# Side-chain swaps in a nanobody against a response regulator receiver

The target is a response regulator receiver from Rhodomicrobium.

Target sequence: MRASLPTEPASERDDLKAENPIEGVRVFFVEDEVLVAMLMEDFLEELGCVVAASAHRVGAALQKIEQVKFDVAVLDINVAGETVTPVAEELERRSIPFIFASGYCGNVLDDRFAGRPLLIKPFGQADLAAALLKALAKPAE

Starting nanobody, numbered sequentially along the chain: QVQLVESGGGLVQVGGSLRLSCVVSGSISDGGLMGWYRQAPGKRREMVADILSNGYADYAGSVKGRFTISRDNAKKTSYLQMNNVKPEDTGVYYCRLYEYRGYWGQGTQVTVSS

Predicted structure:
Amino acid sequence: MRASLPTEPASERDDLKAENPIEGVRVFFVEDEVLVAMLMEDFLEELGCVVAASAHRVGAALQKIEQVKFDVAVLDINVAGETVTPVAEELERRSIPFIFASGYCGNVLDDRFAGRPLLIKPFGQADLAAALLKALAKPAE
Amino acid sequence: QVQLVESGGGLVQVGGSLRLSCVVSGSISDGGLMGWYRQAPGKRREMVADILSNGYADYAGSVKGRFTISRDNAKKTSYLQMNNVKPEDTGVYYCRLYEYRGYWGQGTQVTVSS
């Protein structure tokens, strides 16, 4: 409510009802750890996103990108001992936005991807939402 | 209207086999990505396997080598062959079609007994 900020009545209803700007966004993610993948699906579902597909290996990811439509991707930097670089390159070629997720150590990416949003594990649902929105906002209106 | 109808669930002994089927009815594109998920009591729903319309199959590590997913595009059907089942395979198995909004079946119970 307006406890700390002025609000219009229509603005409040819009905030509660249409407050989720990420609703309906189709998300593809690449993650090899089962428990993290389960949590990712739960976070995305709770945010109102659509899990378009997921993959636990780079090869599977490349196959699914060719066949599945989605709006944004979340790429674990290291997937089953492989770097996710080929997937990121393919997404760039297709002009599809993406973000990275990384373990404890932060920026270990190739300079080519320095401008992409990066989530440090462990991250919460709100962190995920913010990073996805940042990636999706790259085009001017 | 799209409906997913699962069949083939039931009781199976450890080390045994079971085959699940999922028939999609209604107007859909080429059947998109089709998949199977499972949910054990008190646990989150997890992906088991999925398969692209071109036949490329992907598996969760816990079932790879034991389960086989296949599909018949003409019949709009996916199959999950479960071999060498283990107690941890017990749960409700859900068929999923990844069309734009995603569709789920009502689920079929698989119970693995010793």

The structures and binding effects described here, however plausible, are computed and not measured.

## Trial 1

What happens with L52->A in the nanobody's CDR2?

Prediction: The design ranks far lower. L52 rests against the target's helical Q63, K64 and Q67, and alanine is probably too short to reach their aliphatic stems. No reliable binding pose emerges.

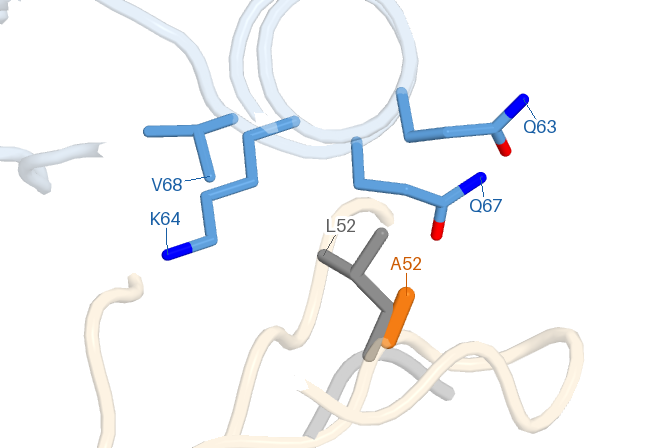
L52->A near target Q63, K64, Q67 and V68, with the old side chain gray, the new one orange and target residues blue. The close-ups each come from a single predicted structure, whose polar contacts are dashed; some don't hold up in repeat predictions, and the text doesn't count them.

## Trial 2

How does L52->F fare at the same position?

Prediction: It also ranks far lower, with no convincing placement. A rigid ring may fit poorly where leucine meets target Q63, K64 and Q67, suggesting that shape matters alongside hydrophobicity.

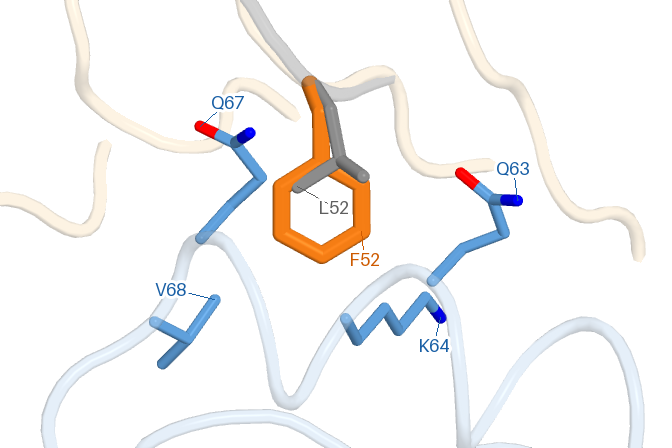
L52->F beside target Q63, K64, Q67 and V68.

## Trial 3

What does R96->W do in CDR3?

Prediction: The modelled interface deteriorates sharply. R96 forms a salt bridge with target E41 and hydrogen-bonds to the backbone of target V51. Tryptophan lacks arginine's charge and flexibility, which may explain the uncertain docking.

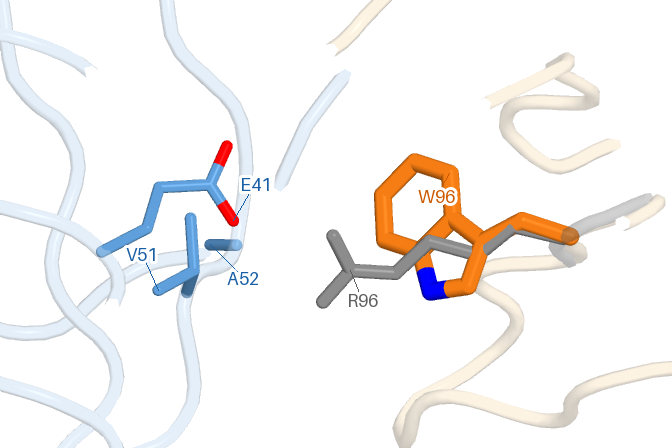
R96->W near target E41, V51 and A52.

## Trial 4

What follows from A57->T in CDR2 with E99->N in CDR3?

Prediction: The design ranks higher and becomes the parent sequence. Neither position steadily touches the target, before or after. Elsewhere, nanobody R44 gains contact with target L39, R96 with the target's A52 backbone, and Y98 with target V68, while nanobody Y37 and R96 let go of target E41. The benefit seems indirect and cannot be assigned to either swap.

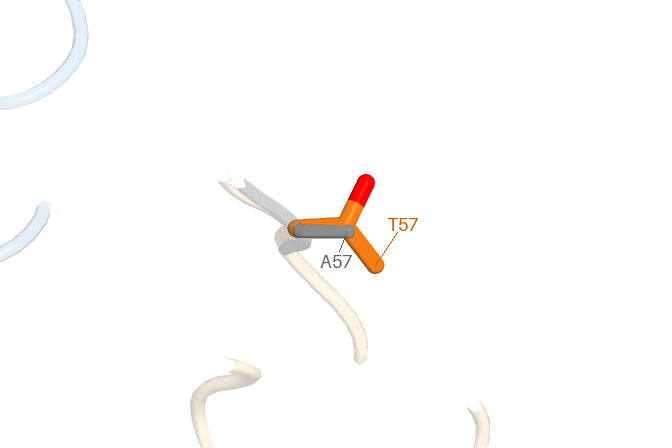
A57->T, with no target residue close enough to draw.

## Trial 5

How do D58->Q in CDR2 and Y98->R in CDR3 perform together?

Prediction: They rank far below the parent sequence, without a dependable pose. D58 pairs with target K64, while Y98 covers target A52 and V68 and hydrogen-bonds to the target's K69 backbone. Losing the acid, putting charge on a nonpolar patch, or both could be responsible.

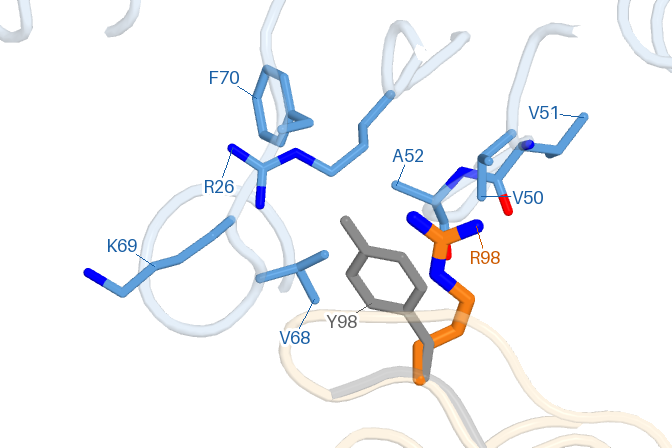
Y98->R near target R26, A52, V68 and K69.

## Trial 6

What is the effect of R101->G in CDR3?

Prediction: The modelled interface improves, and the swap joins the parent sequence. Neither residue holds a steady target contact, so contacts do not explain the gain. Glycine may let the loop settle differently.

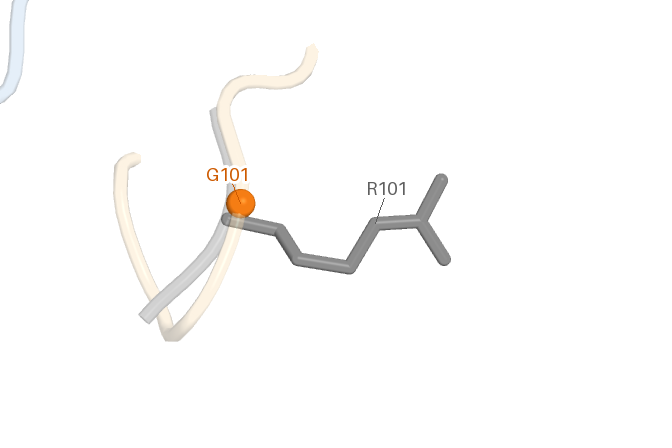
R101->G, with no target residue within drawing range.

## Trial 7

What about D58->W with G102->M in CDR3?

Prediction: This pair ranks far lower and cannot be placed reliably. Tryptophan cannot keep D58's salt bridge to target K64, and methionine adds bulk where G102 only grazes target V50. Either could do the damage.

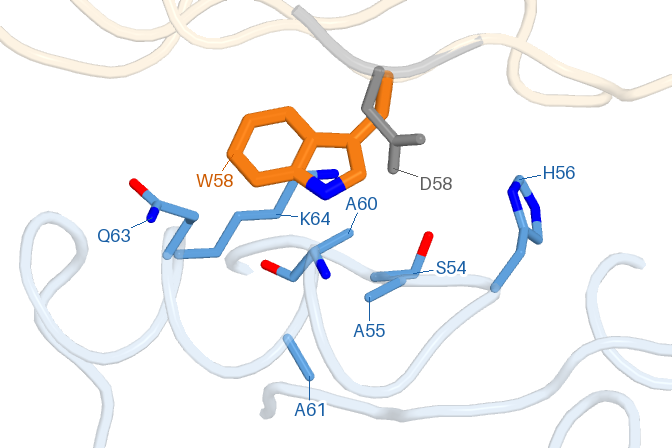
D58->W near target H56, A60 and K64.

## Trial 8

Where does Y56->I in CDR2, combined with R96->N, leave the design?

Prediction: It ranks much lower, with its pose unresolved. Y56 lies against target A60 and Q63, and R96 hydrogen-bonds to the target backbone at V51 and A52. The shorter replacements may not reach these partners, though their effects cannot be separated.

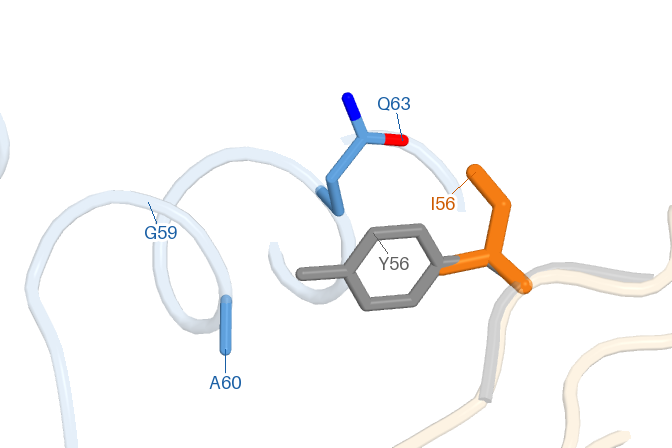
Y56->I beside target G59, A60 and Q63.

## Trial 9

What does Y98->Q do?

Prediction: The modelled interface deteriorates greatly. Tyrosine's contacts with target V50, A52, V68 and K69 give way to hydrogen bonds with target E41 and S54 and packing against A53. The nanobody shifts, its L33 moving from target A53 to K64. The new polar bonds apparently do not repay the lost aromatic packing here.

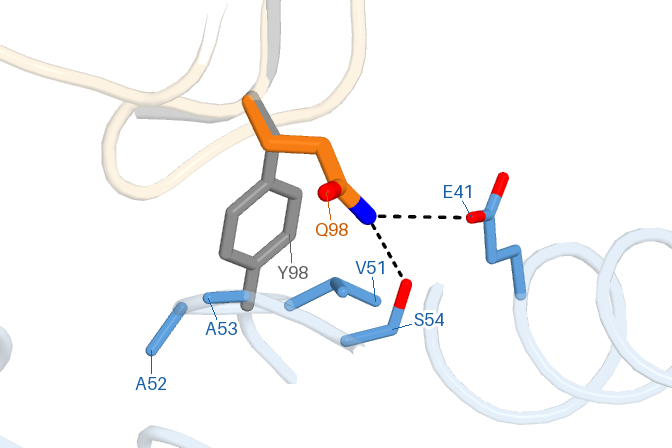
Y98->Q near target E41, A53 and S54.

## Trial 10

How does L33->I in CDR1 compare with the parent sequence?

Prediction: It ranks lower. Leucine touches target A53, whereas isoleucine touches V68, and nanobody S53 gains a hydrogen bond to target Q67. Branching closer to the backbone may suit this arrangement less well.

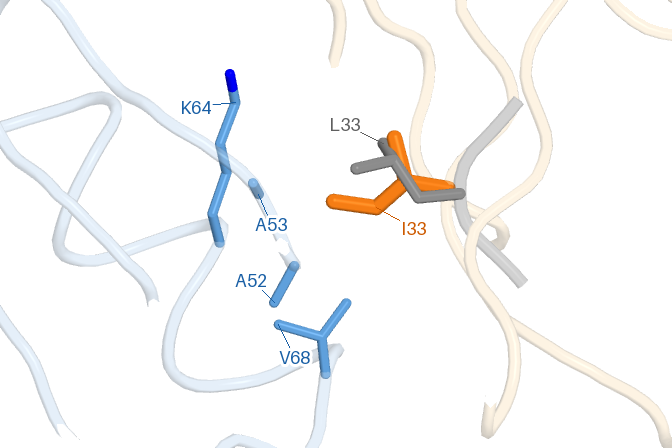
L33->I near target A53, K64 and V68.

## Trial 11

What comes of Y98->R with Y100->W, both in CDR3?

Prediction: The variant ranks far lower, and no trustworthy pose appears. Arginine again replaces the ring lying on target V50, A52 and V68, while Y100 only brushes target R26 and K69. The arginine is a plausible cause, but it is never tested alone.

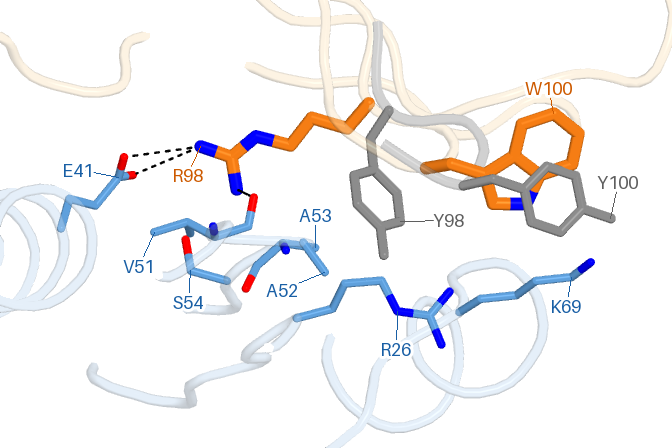
Y98->R and Y100->W near target R26, E41, A52 and K69.

## Trial 12

How does another ring, through Y98->H, affect the design?

Prediction: The design ranks far lower and docks uncertainly. Histidine is smaller and more polar, so it may neither cover target V50, A52 and V68 nor reach the target's K69 backbone.

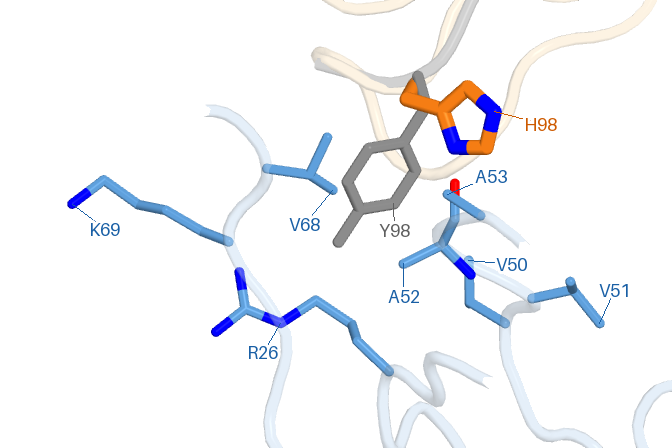
Y98->H beside target V50, A52, V68 and K69.

## Trial 13

What happens with Y56->F and Y98->F together?

Prediction: The modelled interface deteriorates severely. F56 keeps the packing on target A60 and Q63, but F98 meets only target A52 and A53, losing V50, V68 and the K69 hydrogen bond. Nanobody R96 also loses its bond to target A52. This points toward the Y98 hydroxyl without isolating it.

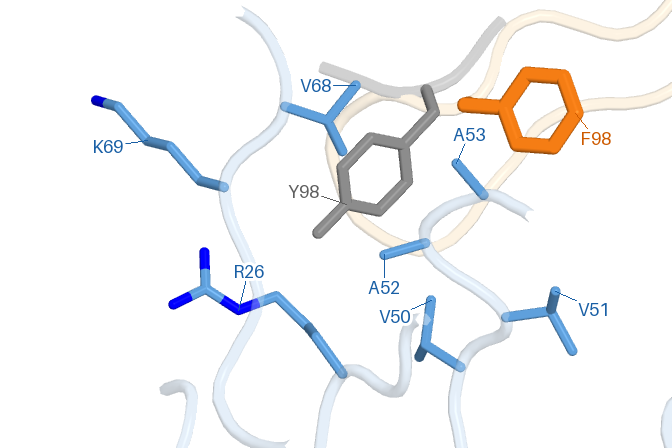
Y98->F near target A52, A53, V68 and K69.

## Trial 14

What does D50->N change in CDR2?

Prediction: The design ranks far lower, lacking a credible pose. D50 forms a salt bridge with target K64. Asparagine is similar in size but neutral, so the charge is probably what matters.

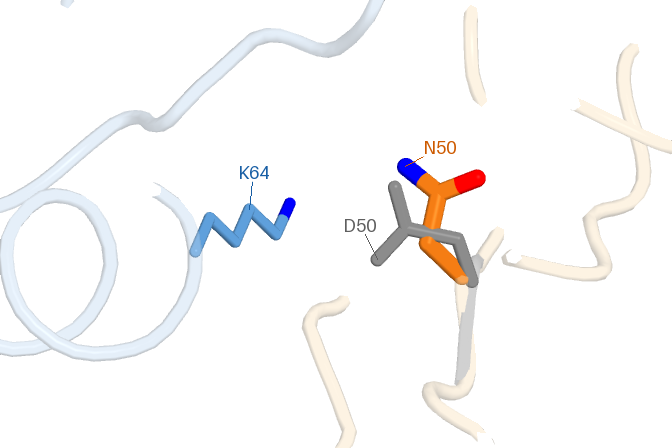
D50->N beside target K64.

## Trial 15

How do Y56->P and Y98->L fare?

Prediction: Together they rank far lower, with no settled placement. Proline removes the ring on target A60 and Q63 and may distort CDR2, while leucine cannot reproduce Y98's hydrogen bond to target K69. Either may contribute.

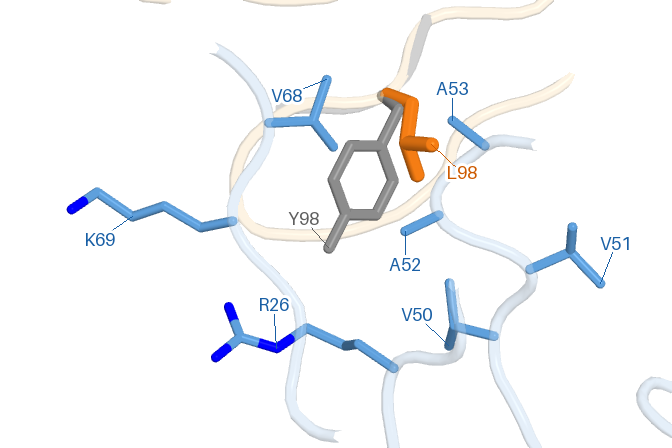
Y98->L near target V50, A52, V68 and K69.

## Trial 16

What happens when L33->I accompanies Y98->Q?

Prediction: The modelled interface improves, and both swaps are kept. The pose shifts, and position 33 trades target A53 for K64. Q98 leaves tyrosine's patch for target A53 and S54, hydrogen-bonding to the side chain and backbone of S54. Nanobody Y37 gains target V34 and H56, while nanobody R44 releases target M38, L39 and D42. Each swap alone ranks below the same parent sequence, so isoleucine may fit the shifted pose that glutamine encourages.

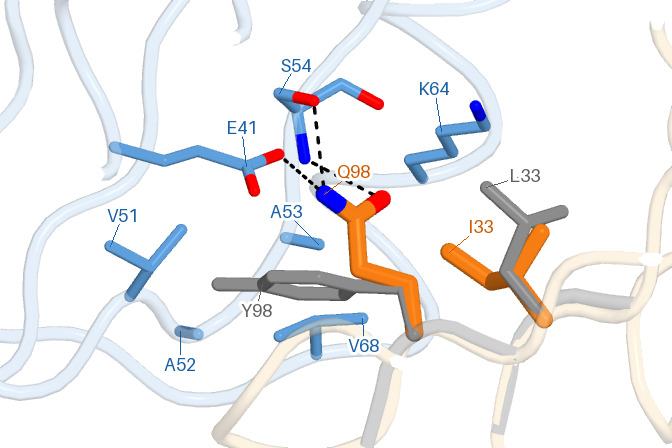
Y98->Q and L33->I near target A53, S54, K64 and V68.

## The resulting design

The best design carries L33->I, A57->T, Y98->Q, E99->N and R101->G. It ranks far higher than the start, with a confidently predicted interface.

Final sequence: QVQLVESGGGLVQVGGSLRLSCVVSGSISDGGIMGWYRQAPGKRREMVADILSNGYTDYAGSVKGRFTISRDNAKKTSYLQMNNVKPEDTGVYYCRLQNYGGYWGQGTQVTVSS

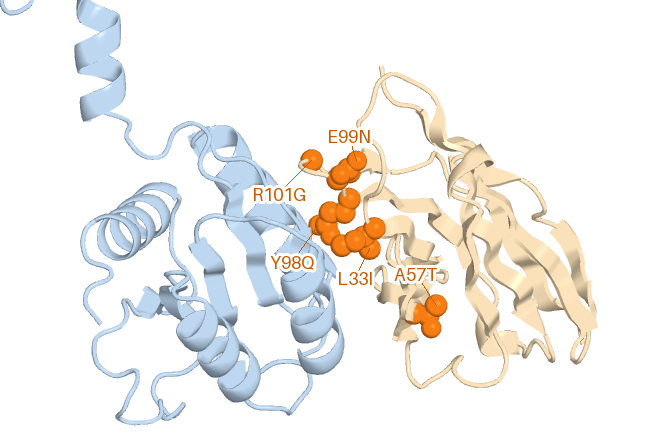
The final complex, with the target pale blue, the nanobody pale orange and side chains that differ from the start as orange spheres.

## What does this target want from a binder?

The predictions favor an acid at nanobody position 50 facing target K64, leucine at 52 against target Q63, K64 and Q67, and arginine at 96 near target E41. Single swaps support each choice, although all precede the final pose. Nanobody Y56 on target Q63 and D58, now paired with target R57, also look worth keeping, but are changed only alongside other swaps.

At nanobody position 98, the preference depends on position 33: tyrosine goes with leucine or, better, glutamine with isoleucine. In the latter arrangement, nanobody Y100 takes over target V50, A52, V68 and the K69 backbone, suggesting that this patch favors a tyrosine in either pose. Nanobody G101 bonds backbone to backbone with target V51, and framework residues Y37, R44, R45, M47 and W104 cover target V34, L35, M38 and H56.

The predictions disfavor neutralizing nanobody D50, putting alanine or phenylalanine at 52 or tryptophan at 96, and making either L33->I or Y98->Q without the other.